Student: The target is a START-like domain-containing protein from Candidatus Karelsulcia muelleri: MREKINFEFRMNSSIKILYNYISAPANMTEWFADNVIYLSNRYIFTWNGYEETCFLIKKKTDKYVRYRWEQDIDNLYYFELFLEKEKFTKNIYLIITDFAKKNEIEESKMWWENKIKILRKLLRL

The starting binder is a nanobody: QLQLVESGGGLVQAGGSMRLSCAASRNTRIYSSGWHRQAPGKQRELVAKIRPPYIFYADSVKGRFTISRDNTKNTVYLQMNSLKVEDTAVYYCAADTDDSDYTYWGQGTQVTVSS

Structure prediction before any mutation:
Amino acid sequence: MREKINFEFRMNSSIKILYNYISAPANMTEWFADNVIYLSNRYIFTWNGYEETCFLIKKKTDKYVRYRWEQDIDNLYYFELFLEKEKFTKNIYLIITDFAKKNEIEESKMWWENKIKILRKLLRL
Amino acid sequence: QLQLVESGGGLVQAGGSMRLSCAASRNTRIYSSGWHRQAPGKQRELVAKIRPPYIFYADSVKGRFTISRDNTKNTVYLQMNSLKVEDTAVYYCAADTDDSDYTYWGQGTQVTVSS
């Protein structure tokens, strides 16, 4: 019932720096969540006192990380943060894959856009 | 069929606190869950909702109410602090599942805040 969503954001930072911001708890605490703890292969994210556990499903250093919310452990939904460097322009993109029901896609888009706005401010050159 | 069972309602003095619980049947996958309330003569309104990582609070309860979830008990909670007389309502647990577009509702639990 959930639809696959893809968002693409041009980023003004290096692949190595961005990879830390999509994968390391300390860096994710600066933009993605209010607090991030990594414990026993689990990411525990906190927003306004609300905790949610996320599993690391796949990663490739300097390329991507794929996460799965604990509630989705018995299904195939995930979210993924993917870094791409364009061959000719050398522009760097953060590509986000997520899943939501049709009537909540705009909420998900707005949520990610807000998070990326915060990340961009942190990474000003 | 998903069944939702609320507990924890009752009478409380203004300024007090109360915690509502909603247990879902263990055979159900939950996409989102939350709480609605209906005061006498008013329309039912959304109070709080969880859909990871998204969490919503109505403006009237921000800073006073906290929604949370216990992943091991398939239970969602509403912690209500600094209660006001206008928080008096029947509180309903609600949940959406991945396999339908229907919202499942609990029977409701009365919360009464006295001055």

Where do they meet?

Tutor: Every contact and outcome here is computed from modelled complexes rather than measured. Numbering is sequential along each chain and follows no antibody scheme.

The binder's CDR2 covers an aromatic patch of target W47, Y50, W69 and W111, and reaches the acidic E104 and E107. CDR1 and CDR3 meet target loops around R2, Q71 and K101, while the framework touches target E52, E70 and Q71.

Student: The first trial is D98->K in the binder. Tell me what it does to affinity for the target.

Tutor: It lowers predicted affinity, so the starting design remains the incumbent, our best so far. In CDR3, D98 forms a salt bridge with target R2, though it also sits near the like-charged D72. Lysine gives up that bridge to lie against target Q71 and hydrogen-bond to its backbone. Binder R29 gains a bridge to target D74, but binder Y31 and T97 lose their hydrogen bonds to target K101. The losses apparently outweigh the gains.

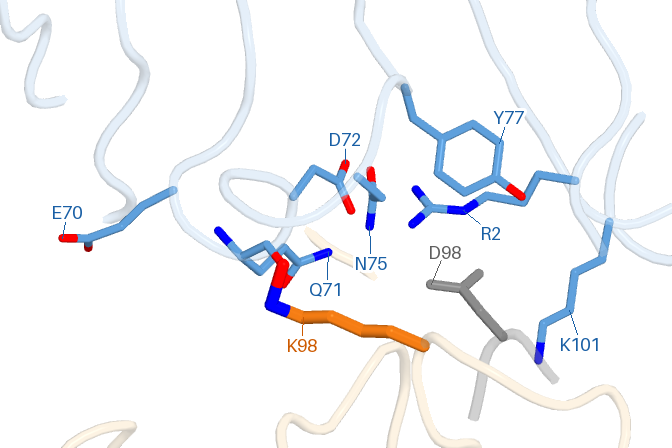
D98->K is shown with the old side chain in gray, the new one in orange, and target residues including R2, Q71 and D72 in blue. Throughout, dashed lines are the polar contacts of just the one model drawn; the discussion ignores those that don't recur across predictions.

Student: Should I expect P53->L to leave binding intact, or change it?

Tutor: Expect a change for the worse. P53 in CDR2 rests against target W47, W69 and W111. Leucine keeps those partners, reaches F32 and W112, and adds a backbone hydrogen bond to W111. However, binder P52 loses contact with target E52, and binder D96 approaches the like-charged target E104. Proline's rigid ring may hold the loop in a shape worth more than the extra contacts.

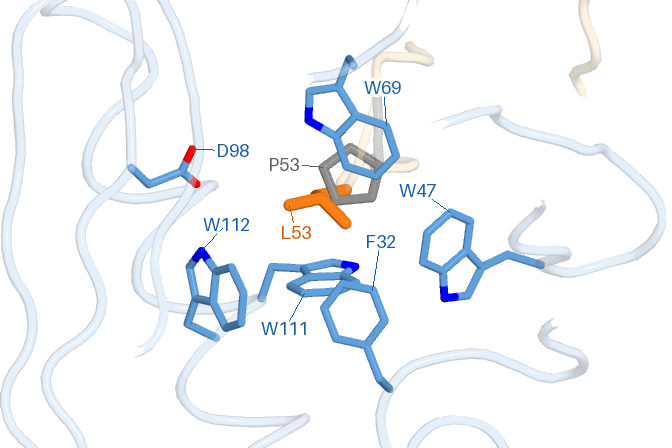
P53->L is shown among target F32, W47, W69, W111 and W112.

Student: Does S100->F improve binding?

Tutor: No, it's predicted to be roughly neutral, and the incumbent stays. This CDR3 position hydrogen-bonds to target K101 through its backbone, which either residue can do. The added ring finds no steady partner.

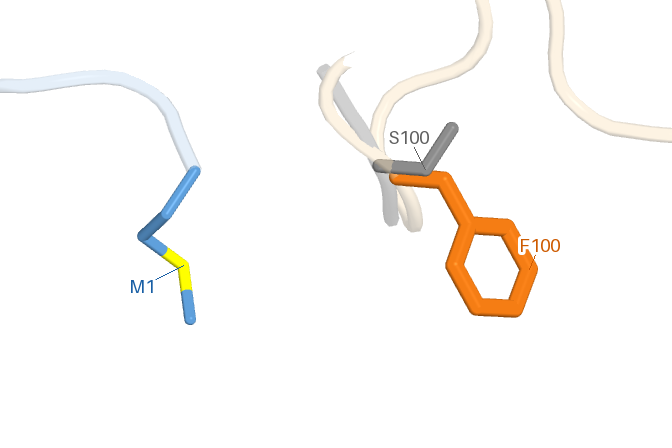
S100->F is shown with target M1.

Student: How would Y31->I change the interaction with the target?

Tutor: It would weaken it greatly, according to the prediction. Y31 in CDR1 lies against target R2, K101 and E104, and hydrogen-bonds to E104, to the backbone of K101 and, through its own backbone, to Q71. Isoleucine retains only the packing against K101. It seems too short for this space, and it has no hydroxyl to offer.

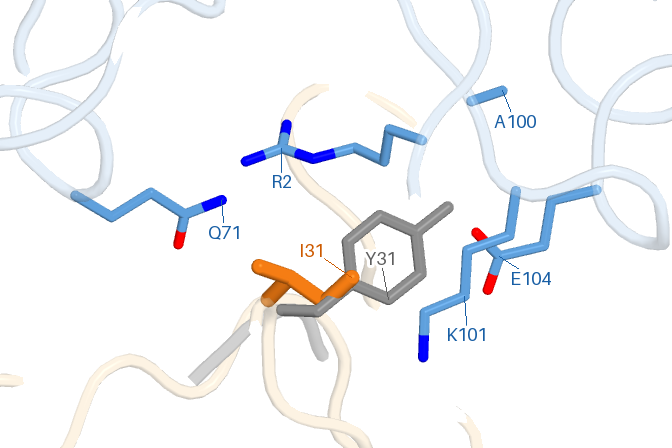
Y31->I is shown with target R2, Q71, K101 and E104.

Student: So if I introduce Y31->W, does binding go down?

Tutor: Yes, predicted binding drops. Tryptophan preserves the packing, also touches target A100, and still hydrogen-bonds to E104. The bonds to target K101 and Q71 disappear, however. A larger ring can apparently occupy the site without placing a polar group where tyrosine does.

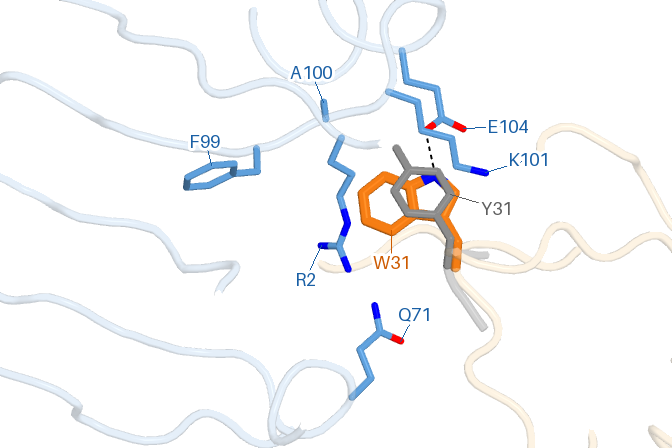
Y31->W is shown with target R2, A100, K101 and E104.

Student: Does Y31->E together with I50->W bring about stronger binding than the incumbent's?

Tutor: No, modelled binding weakens sharply. In the incumbent, Y31 bonds to target K101 and E104, and I50 in CDR2 leans on target Y50. The variant cannot be placed reliably on the target, so there are no new contacts to interpret. Glutamate might be repelled by target E104, but this trial cannot separate the replacements.

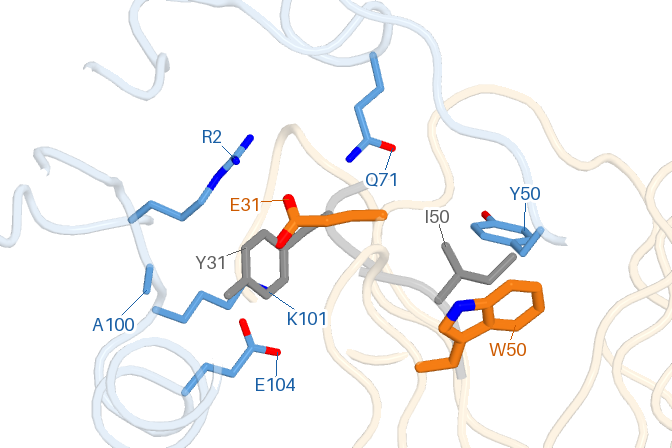
Y31->E and I50->W are shown with target R2, Y50, K101 and E104.

Student: Tell me what Y54->I does to affinity.

Tutor: It raises predicted affinity, and this design becomes the incumbent. Both side chains at this CDR2 position rest on E107 and W111 in a target helix. Elsewhere, binder R51 loses its salt bridge to target E104 and binder D96 comes near that same acid, neither of which looks helpful. The compact isoleucine may fit the helix better, but the contacts don't explain the gain.

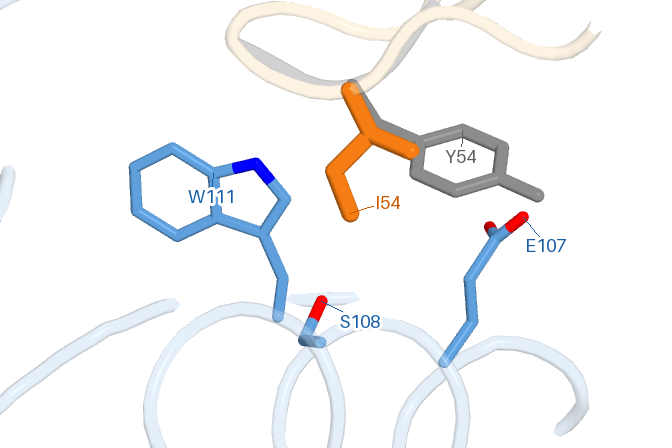
Y54->I is shown beside target E107, S108 and W111.

Student: With I54 in place, should I expect P52->V to leave binding intact, or change it?

Tutor: Expect a change for the better, so V52 joins I54 in the incumbent. Valine at this CDR2 position touches target E52, W69 and Q71, just as proline does. With the partners unchanged, the reason is uncertain. A branched side chain might fill the space more snugly, or the freer backbone might let the loop settle.

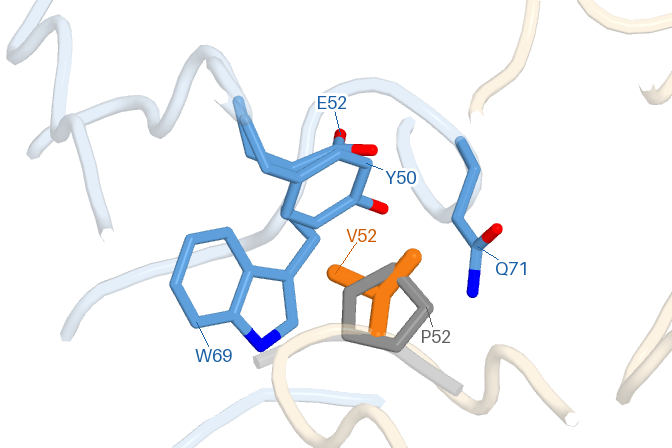
P52->V is shown with target Y50, E52, W69 and Q71.

Student: Does Y31->F improve binding?

Tutor: No, it makes predicted binding worse. Phenylalanine is tyrosine without the hydroxyl. It still sits against target R2, K101 and E104, but loses the hydrogen bonds to E104 and the K101 backbone. Binder R51 regains its bridge to target E104 without making up the difference. This suggests that the hydroxyl itself contributes.

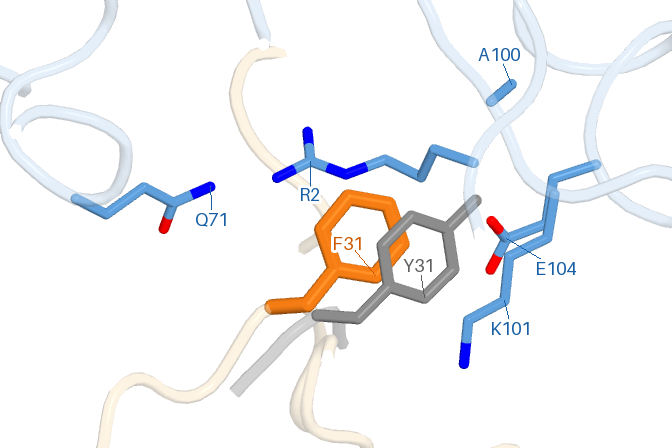
Y31->F is shown with target R2, K101 and E104.

Student: How would R51->N change the interaction?

Tutor: It is predicted to weaken it severely. R51 in CDR2 lies along target E104, hydrogen-bonds to its backbone and to S108, and forms a salt bridge with E107. Asparagine manages only a hydrogen bond to E104. Being short and neutral, it is probably a poor match for this acidic stretch.

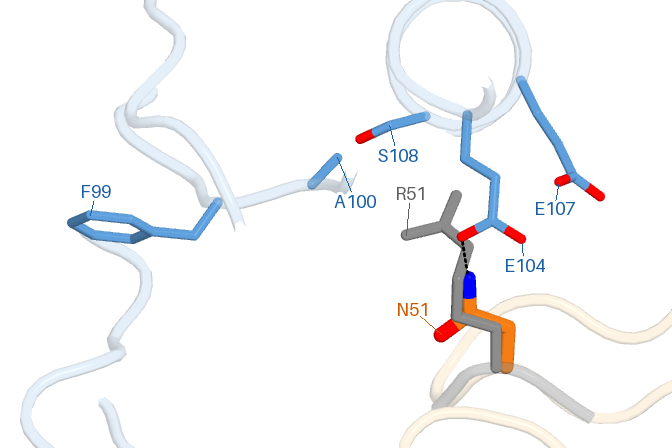
R51->N is shown with target E104, E107 and S108.

Student: So if I introduce Y31->Q and V52->Y together, does binding go down?

Tutor: Yes, it drops steeply in the prediction. Glutamine still touches target R2 and K101 and hydrogen-bonds to E104, but loses the packing against E104 and the bond to the K101 backbone. The new tyrosine at 52 keeps target E52 while exchanging W69 and Q71 for Y50. Binder R69 also loses its bridge to target E52. Either replacement, or both, could be responsible.

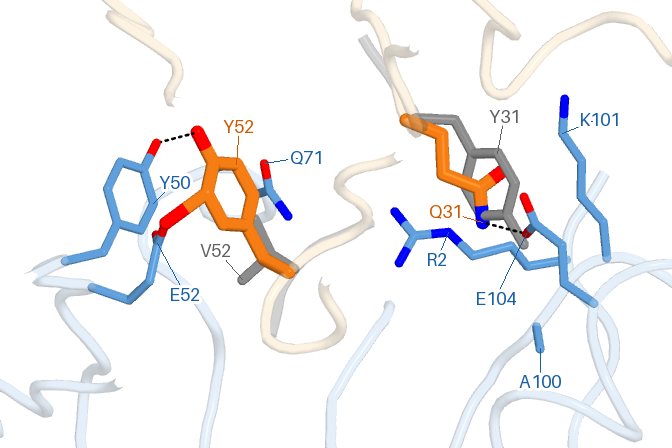
Y31->Q and V52->Y are shown with target R2, Y50, E52, K101 and E104.

Student: Does I50->V with Y102->E bring about stronger binding than the incumbent's?

Tutor: Yes, stronger binding is predicted, and both replacements are carried forward with V52 and I54. Valine meets target Y50 as isoleucine does, while position 102 in CDR3 has no lasting target contact before or after. Binder I55 now reaches target W47. In the framework, R69 trades its bridge to target E52 for packing against Y50, and N71 gains a hydrogen bond to that E52. The binder may be seated a little differently, but neither replacement can be credited alone.

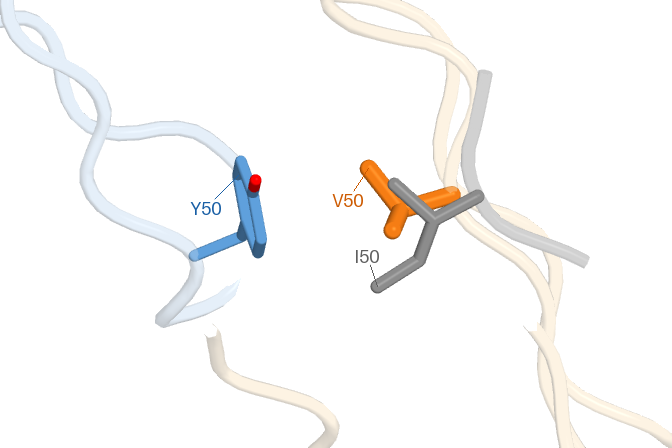
I50->V is shown beside target Y50.

Student: Tell me what P53->W does to affinity.

Tutor: It lowers computed affinity by a wide margin. Tryptophan keeps proline's contacts with target W47, W69 and W111 and adds the target's D98. Binder K49 gains salt bridges to target E104 and E107, but binder Y31, V52 and N71 lose interactions with target E104, E52 and E70, respectively. As with leucine, losing proline may reshape the loop, and the bulk may displace its neighbours.

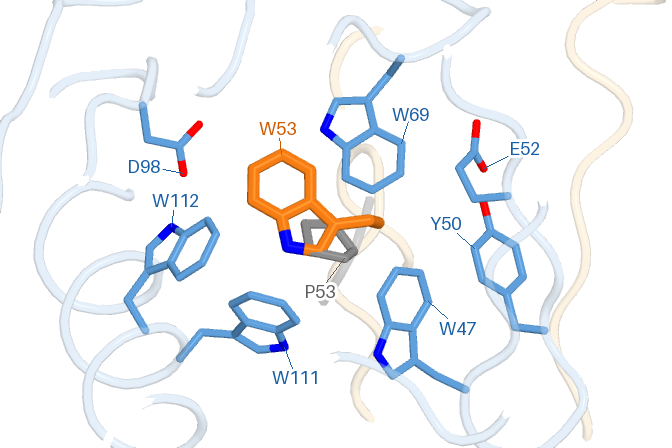
P53->W is shown among target W47, W69, D98 and W111.

Student: Should I expect R51->Y to leave binding intact, or change it?

Tutor: Expect a large change for the worse. Tyrosine lies against target E104 and E107 and hydrogen-bonds to E107, but arginine's salt bridge is gone, along with its bonds to S108 and the E104 backbone. Reaching the acids with a neutral group appears to be insufficient.

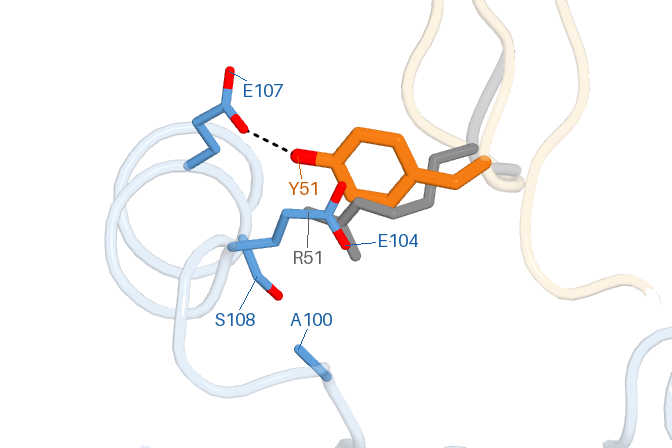
R51->Y is shown with target E104, E107 and S108.

Student: Does R29->H improve binding?

Tutor: No, it's about neutral in the prediction, so the incumbent keeps R29. In this design, either residue at this CDR1 position only grazes target D74 and N75, so there is probably little to lose.

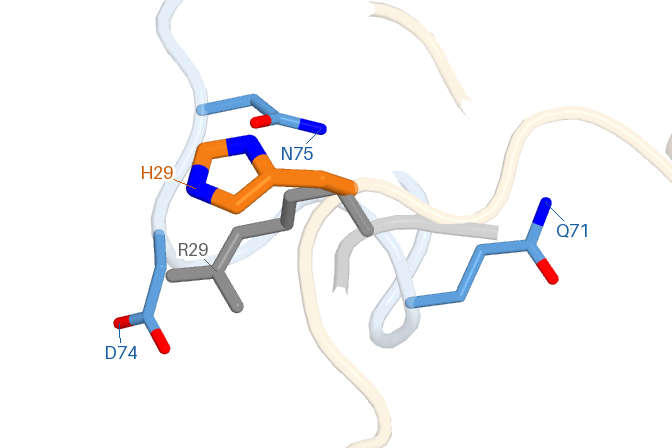
R29->H is shown near target Q71, D74 and N75.

Student: How would R51->I change the interaction?

Tutor: It would greatly weaken the modelled interaction. Isoleucine still touches target E104, but its hydrocarbon side chain supplies neither the bridge to E107 nor arginine's hydrogen bonds. Binder I55 also loses target W47. Together with asparagine and tyrosine, this points to a need for arginine's combination of reach, charge and hydrogen bonding.

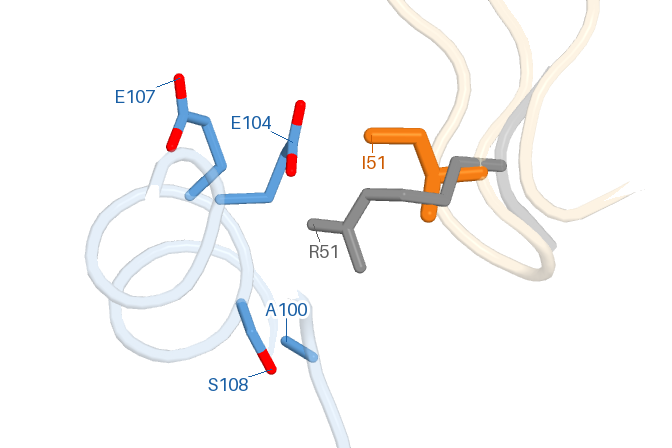
R51->I is shown with target A100, E104, E107 and S108.

Student: So if I introduce P53->N and T97->E, does binding go down?

Tutor: Yes, predicted binding falls a long way. Asparagine stays against target W47, W69 and W111 and adds a backbone hydrogen bond to W111. In CDR3, glutamate preserves threonine's backbone bond to target K101. Binder K49 and R51 gain salt bridges, yet binder I55 leaves target W47 and binder N71 loses its bonds to target E52 and E70. The other trials at 53 make the loss of proline a suspect, although T97->E is never tested alone.

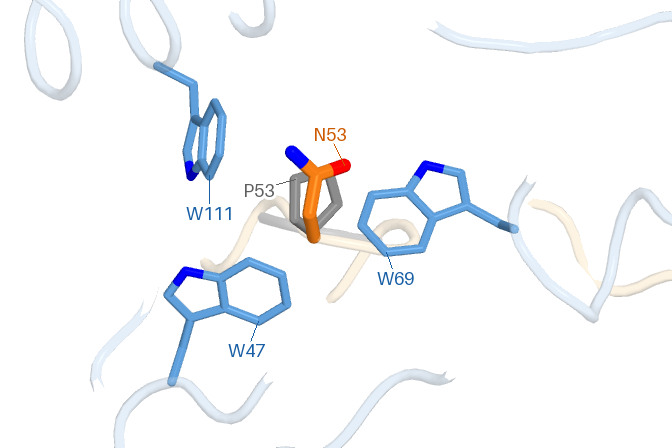
P53->N is shown among target W47, W69 and W111.

Student: Which design comes out best overall?

Tutor: The one carrying I50->V, P52->V, Y54->I and Y102->E: QLQLVESGGGLVQAGGSMRLSCAASRNTRIYSSGWHRQAPGKQRELVAKVRVPIIFYADSVKGRFTISRDNTKNTVYLQMNSLKVEDTAVYYCAADTDDSDETYWGQGTQVTVSS

It is predicted to bind far better than the starting design, and its interface is modelled with confidence.

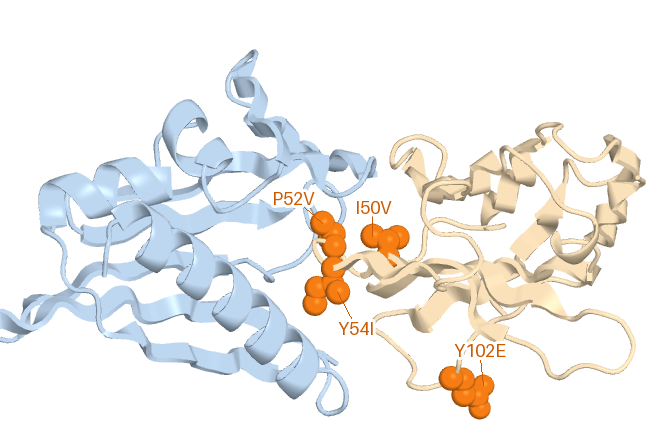
The whole final complex is shown with the target in pale blue, the binder in pale orange, and side chains that differ from the start as orange spheres.

Student: What does this target want from a binder, then?

Tutor: The predictions favor tyrosine at binder position 31, with its ring against target R2, K101 and E104 and its hydroxyl available for hydrogen bonds. They favor arginine at 51, facing target E104, E107 and S108, and proline at 53, among the target's tryptophans.

Around these, they favor compact hydrophobic side chains: valine at 52 against target W69, and isoleucine at 54 against target W111. Valine at 50 is supported only in combination with glutamate at 102. Aspartate at binder 98, paired with target R2, is preferred to lysine, while 29 and 100 each tolerate the replacement tried there.

The predictions argue against removing the ring or hydroxyl at 31, the charge at 51, or the proline at 53. Be especially wary of adding bulk at 53, where larger side chains touch more of the target yet are predicted to bind less well.